Interviewer: The target is an SCP2 domain-containing protein from Actinomycetes: MTVGPLFPPERLAALRSGDLADVRAALAGLPRAELAAWLATSEGEAVLRTVFERMPERYTGGPMDGQQTARWVVEREPAETLAYDLVLTEDNCEVRRTGTSGEPTVTLTLDAVSFVEMASAAAQGMDLLLQGRLQIQGDVHLAVRMESLFGLAAPGEPG

The starting minibinder is: HISFEEALERFRYLTKKYRKSKAEGEDEGFLEEILEDIIKAFKEIFHFFFPGDDFEEFEKFFDDDEFKNFVKDFLKKLEKQ

A model of the two together, with the target as the first chain:
């Protein structure tokens, strides 16, 4: 069953576009429990995959030692975890399914609601980290650069 | 200075302590002491965002009020969630 009353056609189109502002607007005001339930459906999964697949379009780049891999693990209980490797260089980002790029430089783990909120700039990575909604394993320096590398502001950071 | 994991654990512990103490009606002085410790732990965490290991040099570039305001806003967000 689709979650039709929660997402009229125009809102679904905005979510599927993968555009940051459109996704943020479409998610505005949704109760977190309803959003979490929807993100566990096949429709929600398709949106999550689209967000990941459009990450290269948002990559602004920056100084980097060779190639770095940021593994993103998105938890969607009761649905299966969704995971992607973002393969980064100074000026390029490629999206790959986890496990095809070798050992990651860093792994970022969070629930699907937290991921969409962060990707749409509705939540800051620092807040998620401090709340325990985001876990980082590996190179913390690369992890904290994710928001700037993809053009997301980190409000509340000094400077 | 402490490790990233230690700073994060301390921040989360102190935040929990602050919220519990506030809910139990502890006085403003006690709450302010915990808040100061939370801000210190946050600075340790935030230091890991910057290259280099010199915490004193890191501190020269940032206004303590910015850290305090971030922590206060964070605590407010937790109360509303």
């Amino acid at each position: 069953m689709t979650v039709g009353p929660l997402f009229p056609p125009e809102r679904l189109a905005a979510l599927r576009s993968g555009d940051l502002a459109d996704v943020r607007a479409a998610l505005a005001g949704l109760p977190r429990a309803e959003l979490a339930a929807w993100l566990a459906t096949s429709e929600g999964e398709a949106v999550l995959r689209t967000v990941f697949e459009r990450m290269p379009e948002r990559y602004t780049g920056g100084p980097m030692d060779g190639q770095q891999t940021a593994r993103w693990v998105v938890e969607r209980e009761p649905a299966e975890t969704l995971a992607y490797d973002l393969v980064l260089t100074e000026d390029n980002c490629e999206v790959r399914r986890t496990g095809t790029s070798g050992e990651p430089t860093v792994t970022l783990t969070l629930d699907a609601v937290s991921f969409v909120e962060m990707a749409s700039a509705a939540a800051q990575g620092m807040d998620l980290l401090l709340q325990g909604r985001l876990q980082i394993q590996g190179d913390v320096h690369l992890a904290v650069r994710m928001e700037s590398l993809f053009g997301l502001a980190a409000p509340g950071e000094p400077g | 200075h402490i490790s990233f994991e230690e700073a994060l654990e301390r921040f989360r512990y102190l935040t929990k302590k602050y919220r519990k103490s506030k809910a139990e009606g502890e006085d403003e002085g006690f709450l302010e002491e915990i808040l100061e410790d939370i801000i210190k732990a946050f600075k340790e965490i935030f230091h890991f965002f910057f290259p280099g290991d010199d915490f004193e040099e890191f501190e020269k570039f940032f206004d303590d009020d910015e850290f305090k305001n971030f922590v206060k806003d964070f605590l407010k967000k937790l109360e509303k969630q």

Designer: All structures and binding effects here are computed, not measured, and could be mistaken.

Interviewer: Is the target predicted to be bound less tightly after F49L in the binder?

Designer: No, more tightly. On the second helix, Leu49 keeps the phenylalanine's contacts with target Met126 and Val144 and adds Val140, so a branched side chain may fit this hydrophobic patch better. Binder Arg12 also gains a hydrogen bond to the target's Leu130 backbone. This mutant becomes the template.

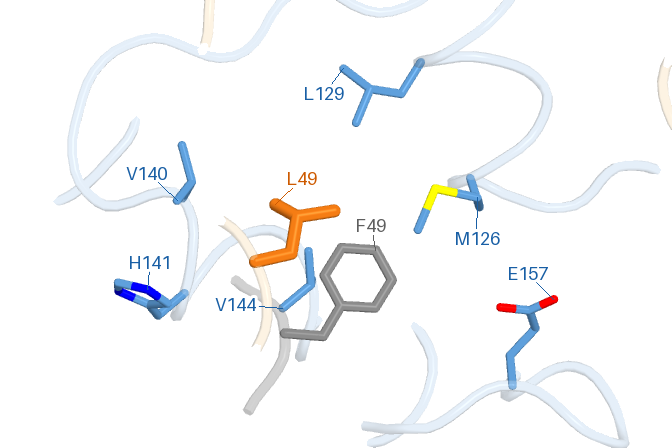
F49L beside target Met126, Val140 and Val144, with the old side chain gray, the new one orange and target residues blue. These views use one predicted model apiece and draw its polar contacts as dashes; the discussion ignores those that don't recur across predictions.

Interviewer: Say we engineer F74H into it. Gain, loss, or no real change?

Designer: A large predicted loss. Phe74, on the fourth helix, rests against target Asp127, Leu130 and Gln131. Histidine hydrogen-bonds to Asp127 but loses Gln131. The binder also loses Phe70's contact and Arg12's bond with Leu130, and Gln81's bond with Gln131. That wider loosening may matter more than the histidine itself.

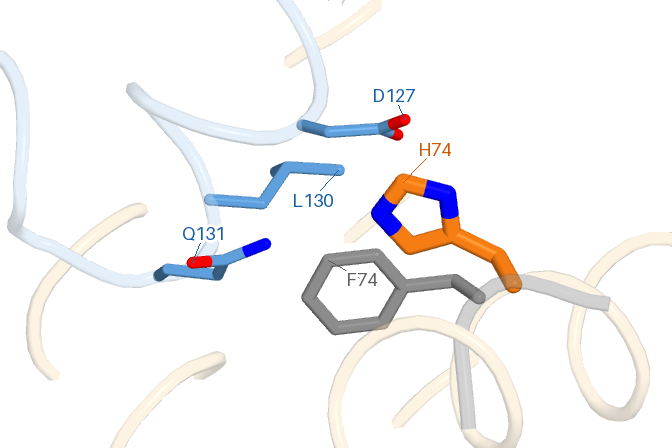
F74H with target Asp127, Leu130 and Gln131.

Interviewer: Does F70W retain, exceed, or fall short of the template's binding?

Designer: It falls far short in the prediction. Phe70, also on the fourth helix, lies against target Leu130. Tryptophan keeps that contact and adds Met126, so the contacts don't explain the drop, though its bulk may be hard to accommodate.

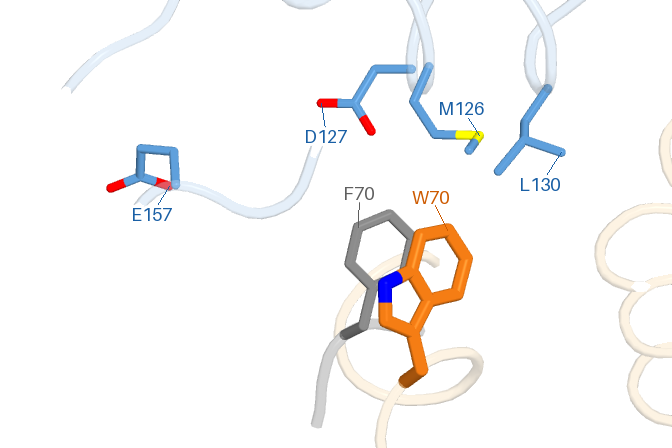
F70W near target Met126 and Leu130.

Interviewer: Would L8F+F70Y weaken the hold on the target?

Designer: Yes, it is predicted to be much weaker. On the first helix, Phe8 adds target Leu130 to the leucine's contact with Leu129. Tyr70 leaves Leu130 for Met126 and a hydrogen bond to Asp127. Binder Arg12 loses both its bonds to the target's backbone, a plausible cost that I can't assign to either change alone.

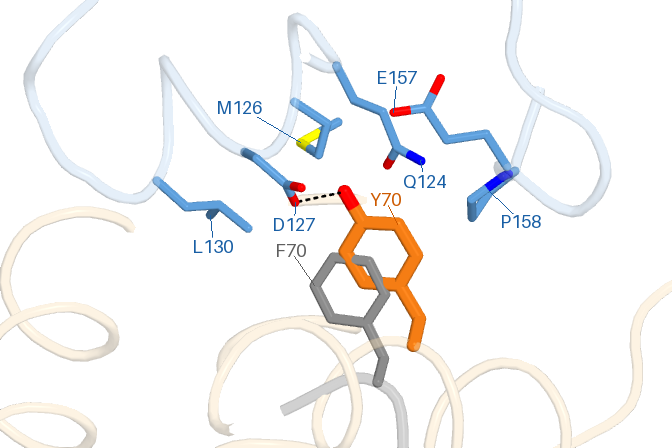
F70Y near target Met126, Asp127 and Leu130.

Interviewer: What about F50G+F74V: gain, loss, or neither?

Designer: A large computed loss, with no reliable placement on the target. In the template, the binder's loop residue Phe50 touches target Pro158, while Phe74 covers Asp127, Leu130 and Gln131. Removing both rings probably takes away too much packing surface.

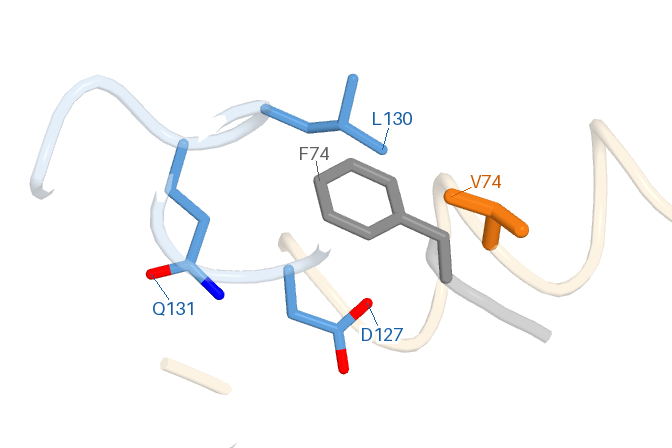
F74V with target Asp127, Leu130 and Gln131.

Interviewer: How does F11L+K77H compare with the template?

Designer: It falls far short, and its predicted position is uncertain. The template's Phe11 contacts target Leu130, and its Lys77 forms a salt bridge with Asp127. Leucine is smaller and histidine is shorter and mostly uncharged, so either change could be responsible.

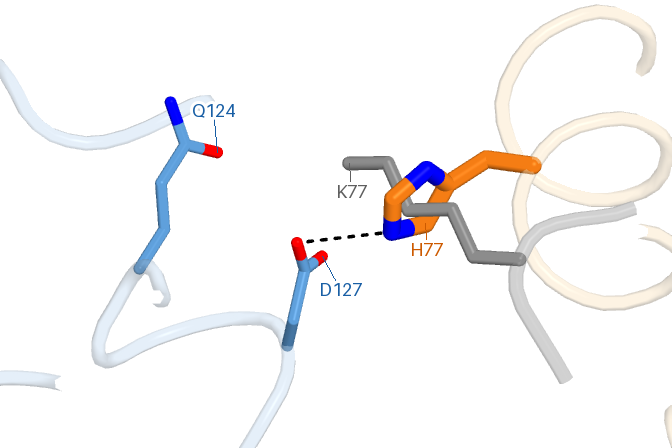
K77H near target Gln124 and Asp127.

Interviewer: Is binding looser after R12F+F50W?

Designer: Yes, much looser by prediction, again without a dependable bound arrangement. Binder Arg12 touches target Gly132 and donates hydrogen bonds to the backbone of Leu129 and Leu130, which a phenyl ring cannot do. Tryptophan also enlarges the loop residue that meets target Pro158, so the causes can't be separated.

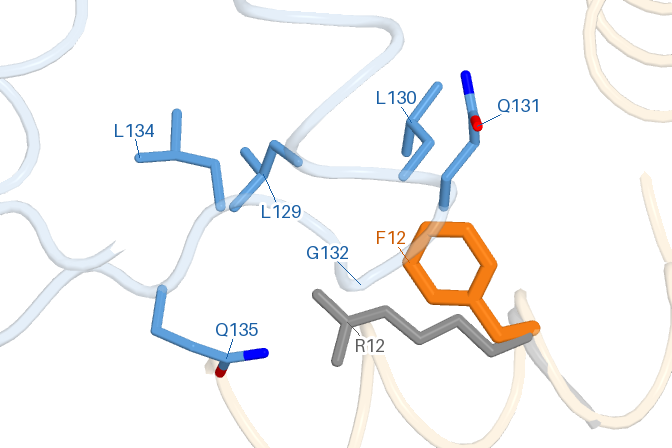
R12F, laid onto the earlier design's pose, near target Leu129, Leu130 and Gly132.

Interviewer: Suppose we introduce F48L+F50I. Which way does binding go?

Designer: Toward a predicted loss. Binder position 48 only grazes target Val140 and His141 with either side chain. Ile50 loses the phenylalanine's contact with Pro158, though binder Phe46 picks up Met126. The shorter isoleucine may lack the reach, but it isn't tested alone.

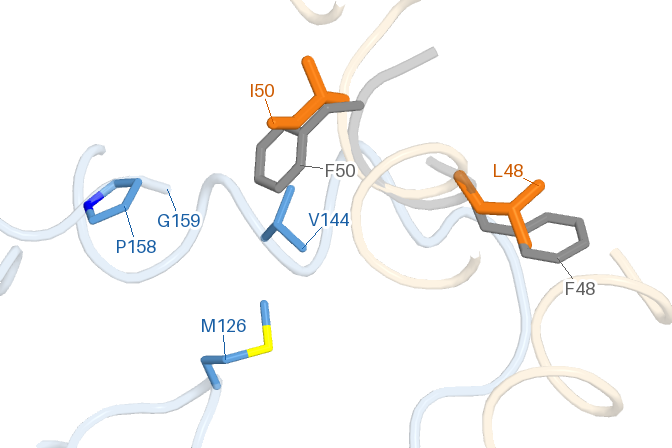
F50I and F48L, with target Met126, Val144 and Pro158.

Interviewer: Does F62K+D73N match, exceed, or trail the template?

Designer: It exceeds the template's predicted binding and replaces it. Neither position, in a loop and the fourth helix respectively, has a steady target contact before or after, so contacts offer no explanation. The pair makes the binder less negative and removes a hydrophobic ring, which might help indirectly.

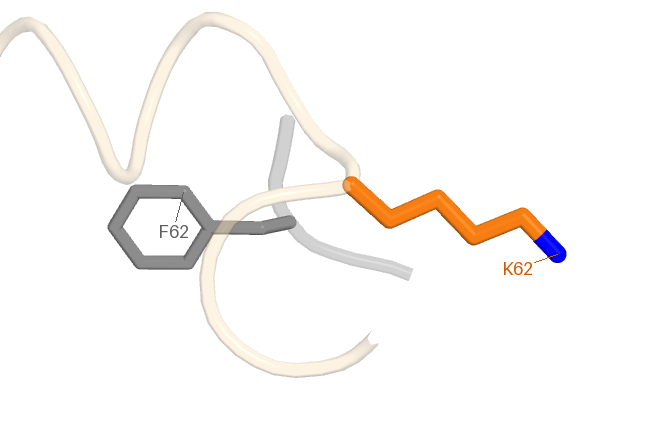
F62K, with no target residue close enough to draw.

Interviewer: Will the target be held less tightly after L8M+R12T?

Designer: Yes, less tightly in the model. Met8 touches target Leu129 just as leucine does. Thr12, however, loses arginine's hydrogen bond to the Leu129 backbone and its contact with Gly132. I suspect threonine is too short, although both changes arrive together.

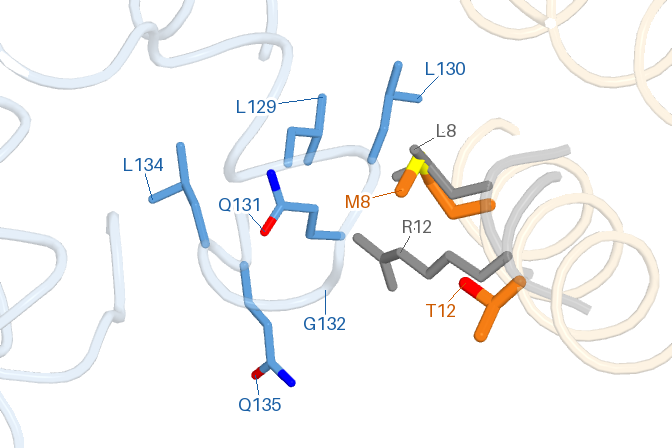
R12T and L8M near target Leu129, Leu130 and Gly132.

Interviewer: Say we put in E59L. Gain, loss, or no real change?

Designer: No real change is predicted. Neither glutamate nor leucine at this third-helix position engages the target consistently. The template stays.

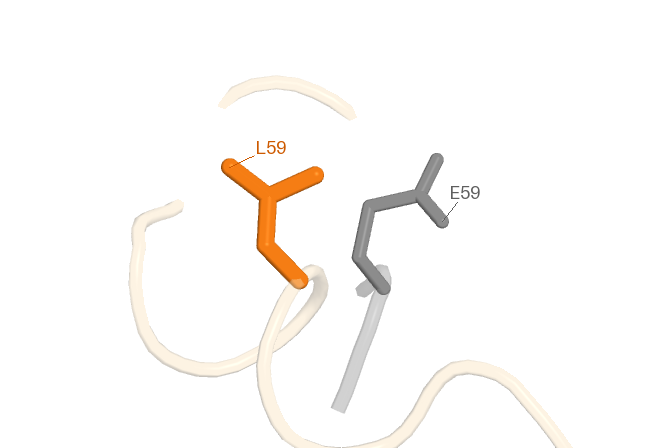
E59L, with no target residue within drawing range.

Interviewer: Where does F61T+F70W stand against the template?

Designer: Far below it in computed binding. Binder position 61, in a loop, has no lasting target contact either way. Trp70 again adds target Met126 to Leu130. Since F70W alone also does badly on an earlier template, it is the likelier cause.

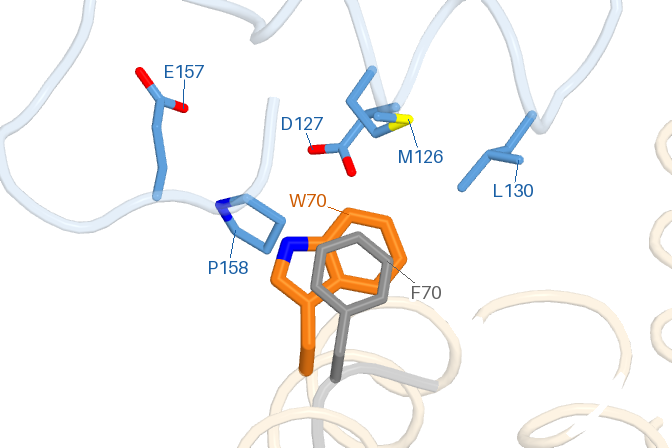
F70W near target Met126, Asp127 and Leu130.

Interviewer: Does F4L+F50Y loosen binding?

Designer: No, it is predicted to tighten it, making this the new template. Leu4, on the first helix, keeps the contact with target Val140. Tyr50 lies against Val144, as Phe50 does in the preceding template. Binder Leu8 gains Leu130, perhaps because the helix settles differently, but neither change can take the credit alone.

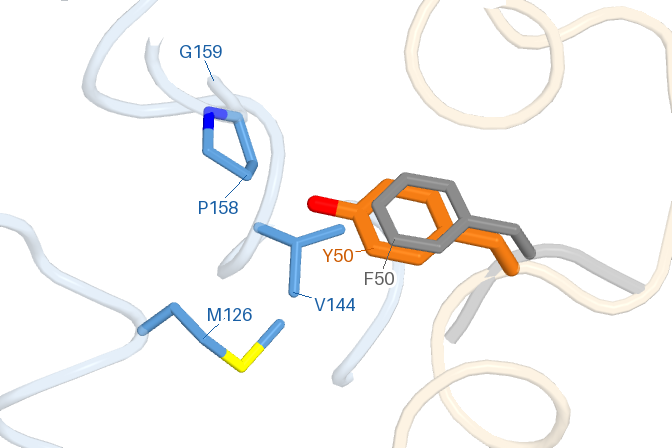
F50Y near target Met126, Val144 and Pro158.

Interviewer: And if we engineer in E57R+Q81E, is that a gain or a loss?

Designer: Neither, according to the prediction. At the binder's C-terminus, Glu81 trades a hydrogen bond with target Gln131 for salt bridges with Arg32 and Arg133. Arg57 gives up Pro158 and merely brushes Gly156, while binder Lys60 pairs with target Glu157. Gains and losses may cancel, and exposed salt bridges often add little because water competes. We keep the template.

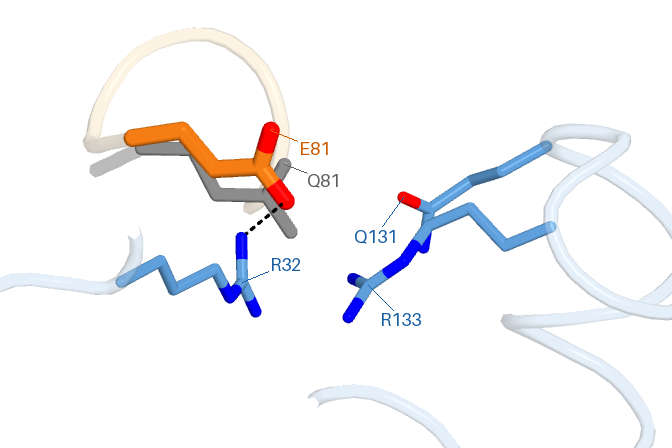
Q81E with target Arg32, Gln131 and Arg133.

Interviewer: Does K40P retain, exceed, or fall short of the template's binding?

Designer: It retains it in the model. Neither residue at this second-helix position makes steady contact with the target. Proline can disrupt helices, so the tolerance deserves caution, and the change isn't kept.

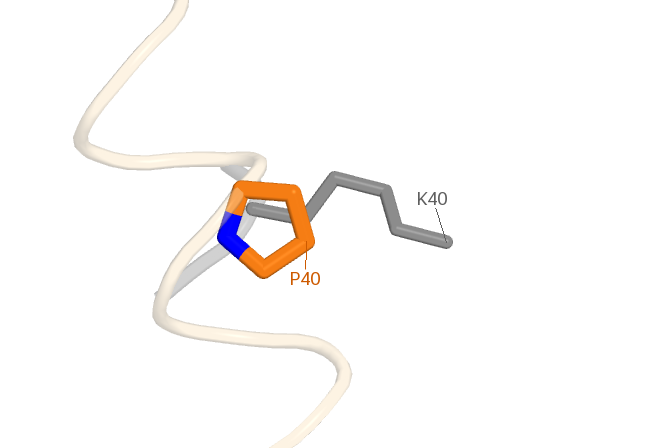
K40P, with no target residue near enough to show.

Interviewer: Is the target bound less tightly with F74H on the current template?

Designer: No, about equally tightly in this prediction. His74 hydrogen-bonds to target Asp127 and now keeps all of phenylalanine's partners, including Gln131. Binder Lys77 adds a hydrogen bond to Gln124 and packing against Asp127. Histidine's effect apparently depends on whether the surrounding contacts survive. The template keeps Phe74.

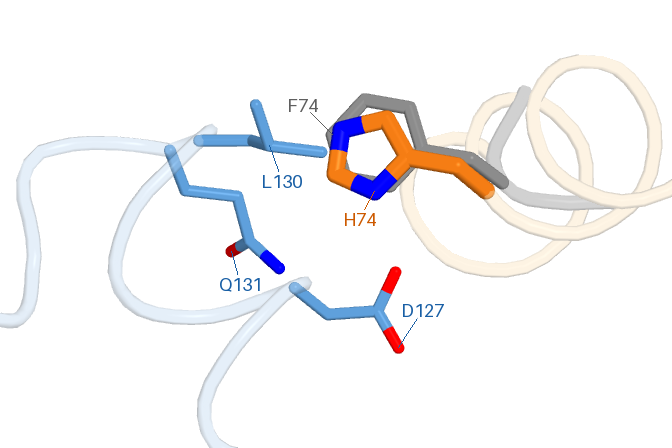
F74H beside target Asp127, Leu130 and Gln131.

Interviewer: Say we combine E9R+F74H. Gain, loss, or no real change?

Designer: No real change is expected, so neither is adopted. His74 again bonds to target Asp127 and preserves the contacts with Leu130 and Gln131. Binder position 9 doesn't steadily engage the target with either charge.

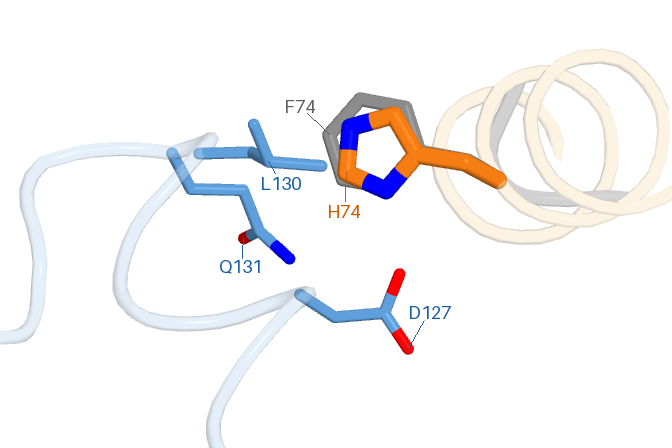
F74H against target Asp127, Leu130 and Gln131.

Interviewer: Which design is best overall?

Designer: The template carrying F4L+F49L+F50Y+F62K+D73N. It is predicted to bind far better than the start, with a confidently modelled interface.

Its sequence is: HISLEEALERFRYLTKKYRKSKAEGEDEGFLEEILEDIIKAFKEIFHFLYPGDDFEEFEKFKDDDEFKNFVKNFLKKLEKQ

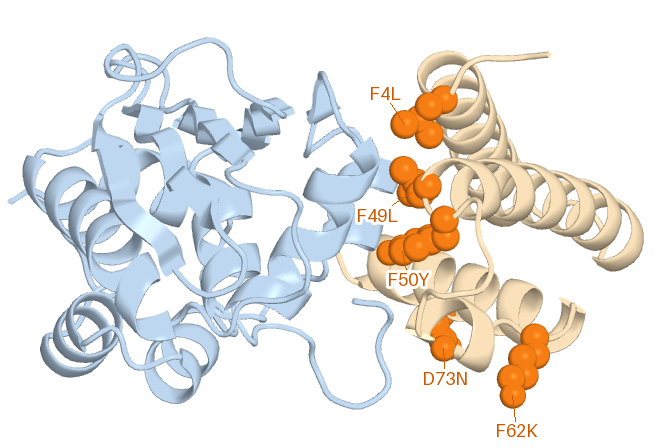
The final complex, with the target pale blue, the binder pale orange and side chains that differ from the start as orange spheres.

Interviewer: What does this target want from a binder?

Designer: The predictions favor hydrophobic cover for target Met126, Leu129 and Leu130, supplied by binder Leu8, Phe11, Phe42, Ile45, Phe70 and Phe74. The patch at target Val140 and Val144 takes Leu4, Phe48, Leu49 and Tyr50, with leucine over phenylalanine at 49 the only gain isolated to one change.

Around that core, they favor a long hydrogen-bond donor, Arg12, reaching the target's Leu129 and Leu130 backbone, and a positive Lys77 opposite target Asp127. Binder Leu78 and Gln81 meet Gln131. Lys62 and Asn73 help as a pair without steady contact.

They argue against tryptophan at binder position 70 and, less firmly because those changes come in pairs, against tyrosine there, replacing Arg12, or putting glycine, isoleucine or tryptophan at 50. Histidine at 74 is tolerated on one template and costly on another, so phenylalanine is safer. Extra salt bridges at the rim bring no clear predicted benefit.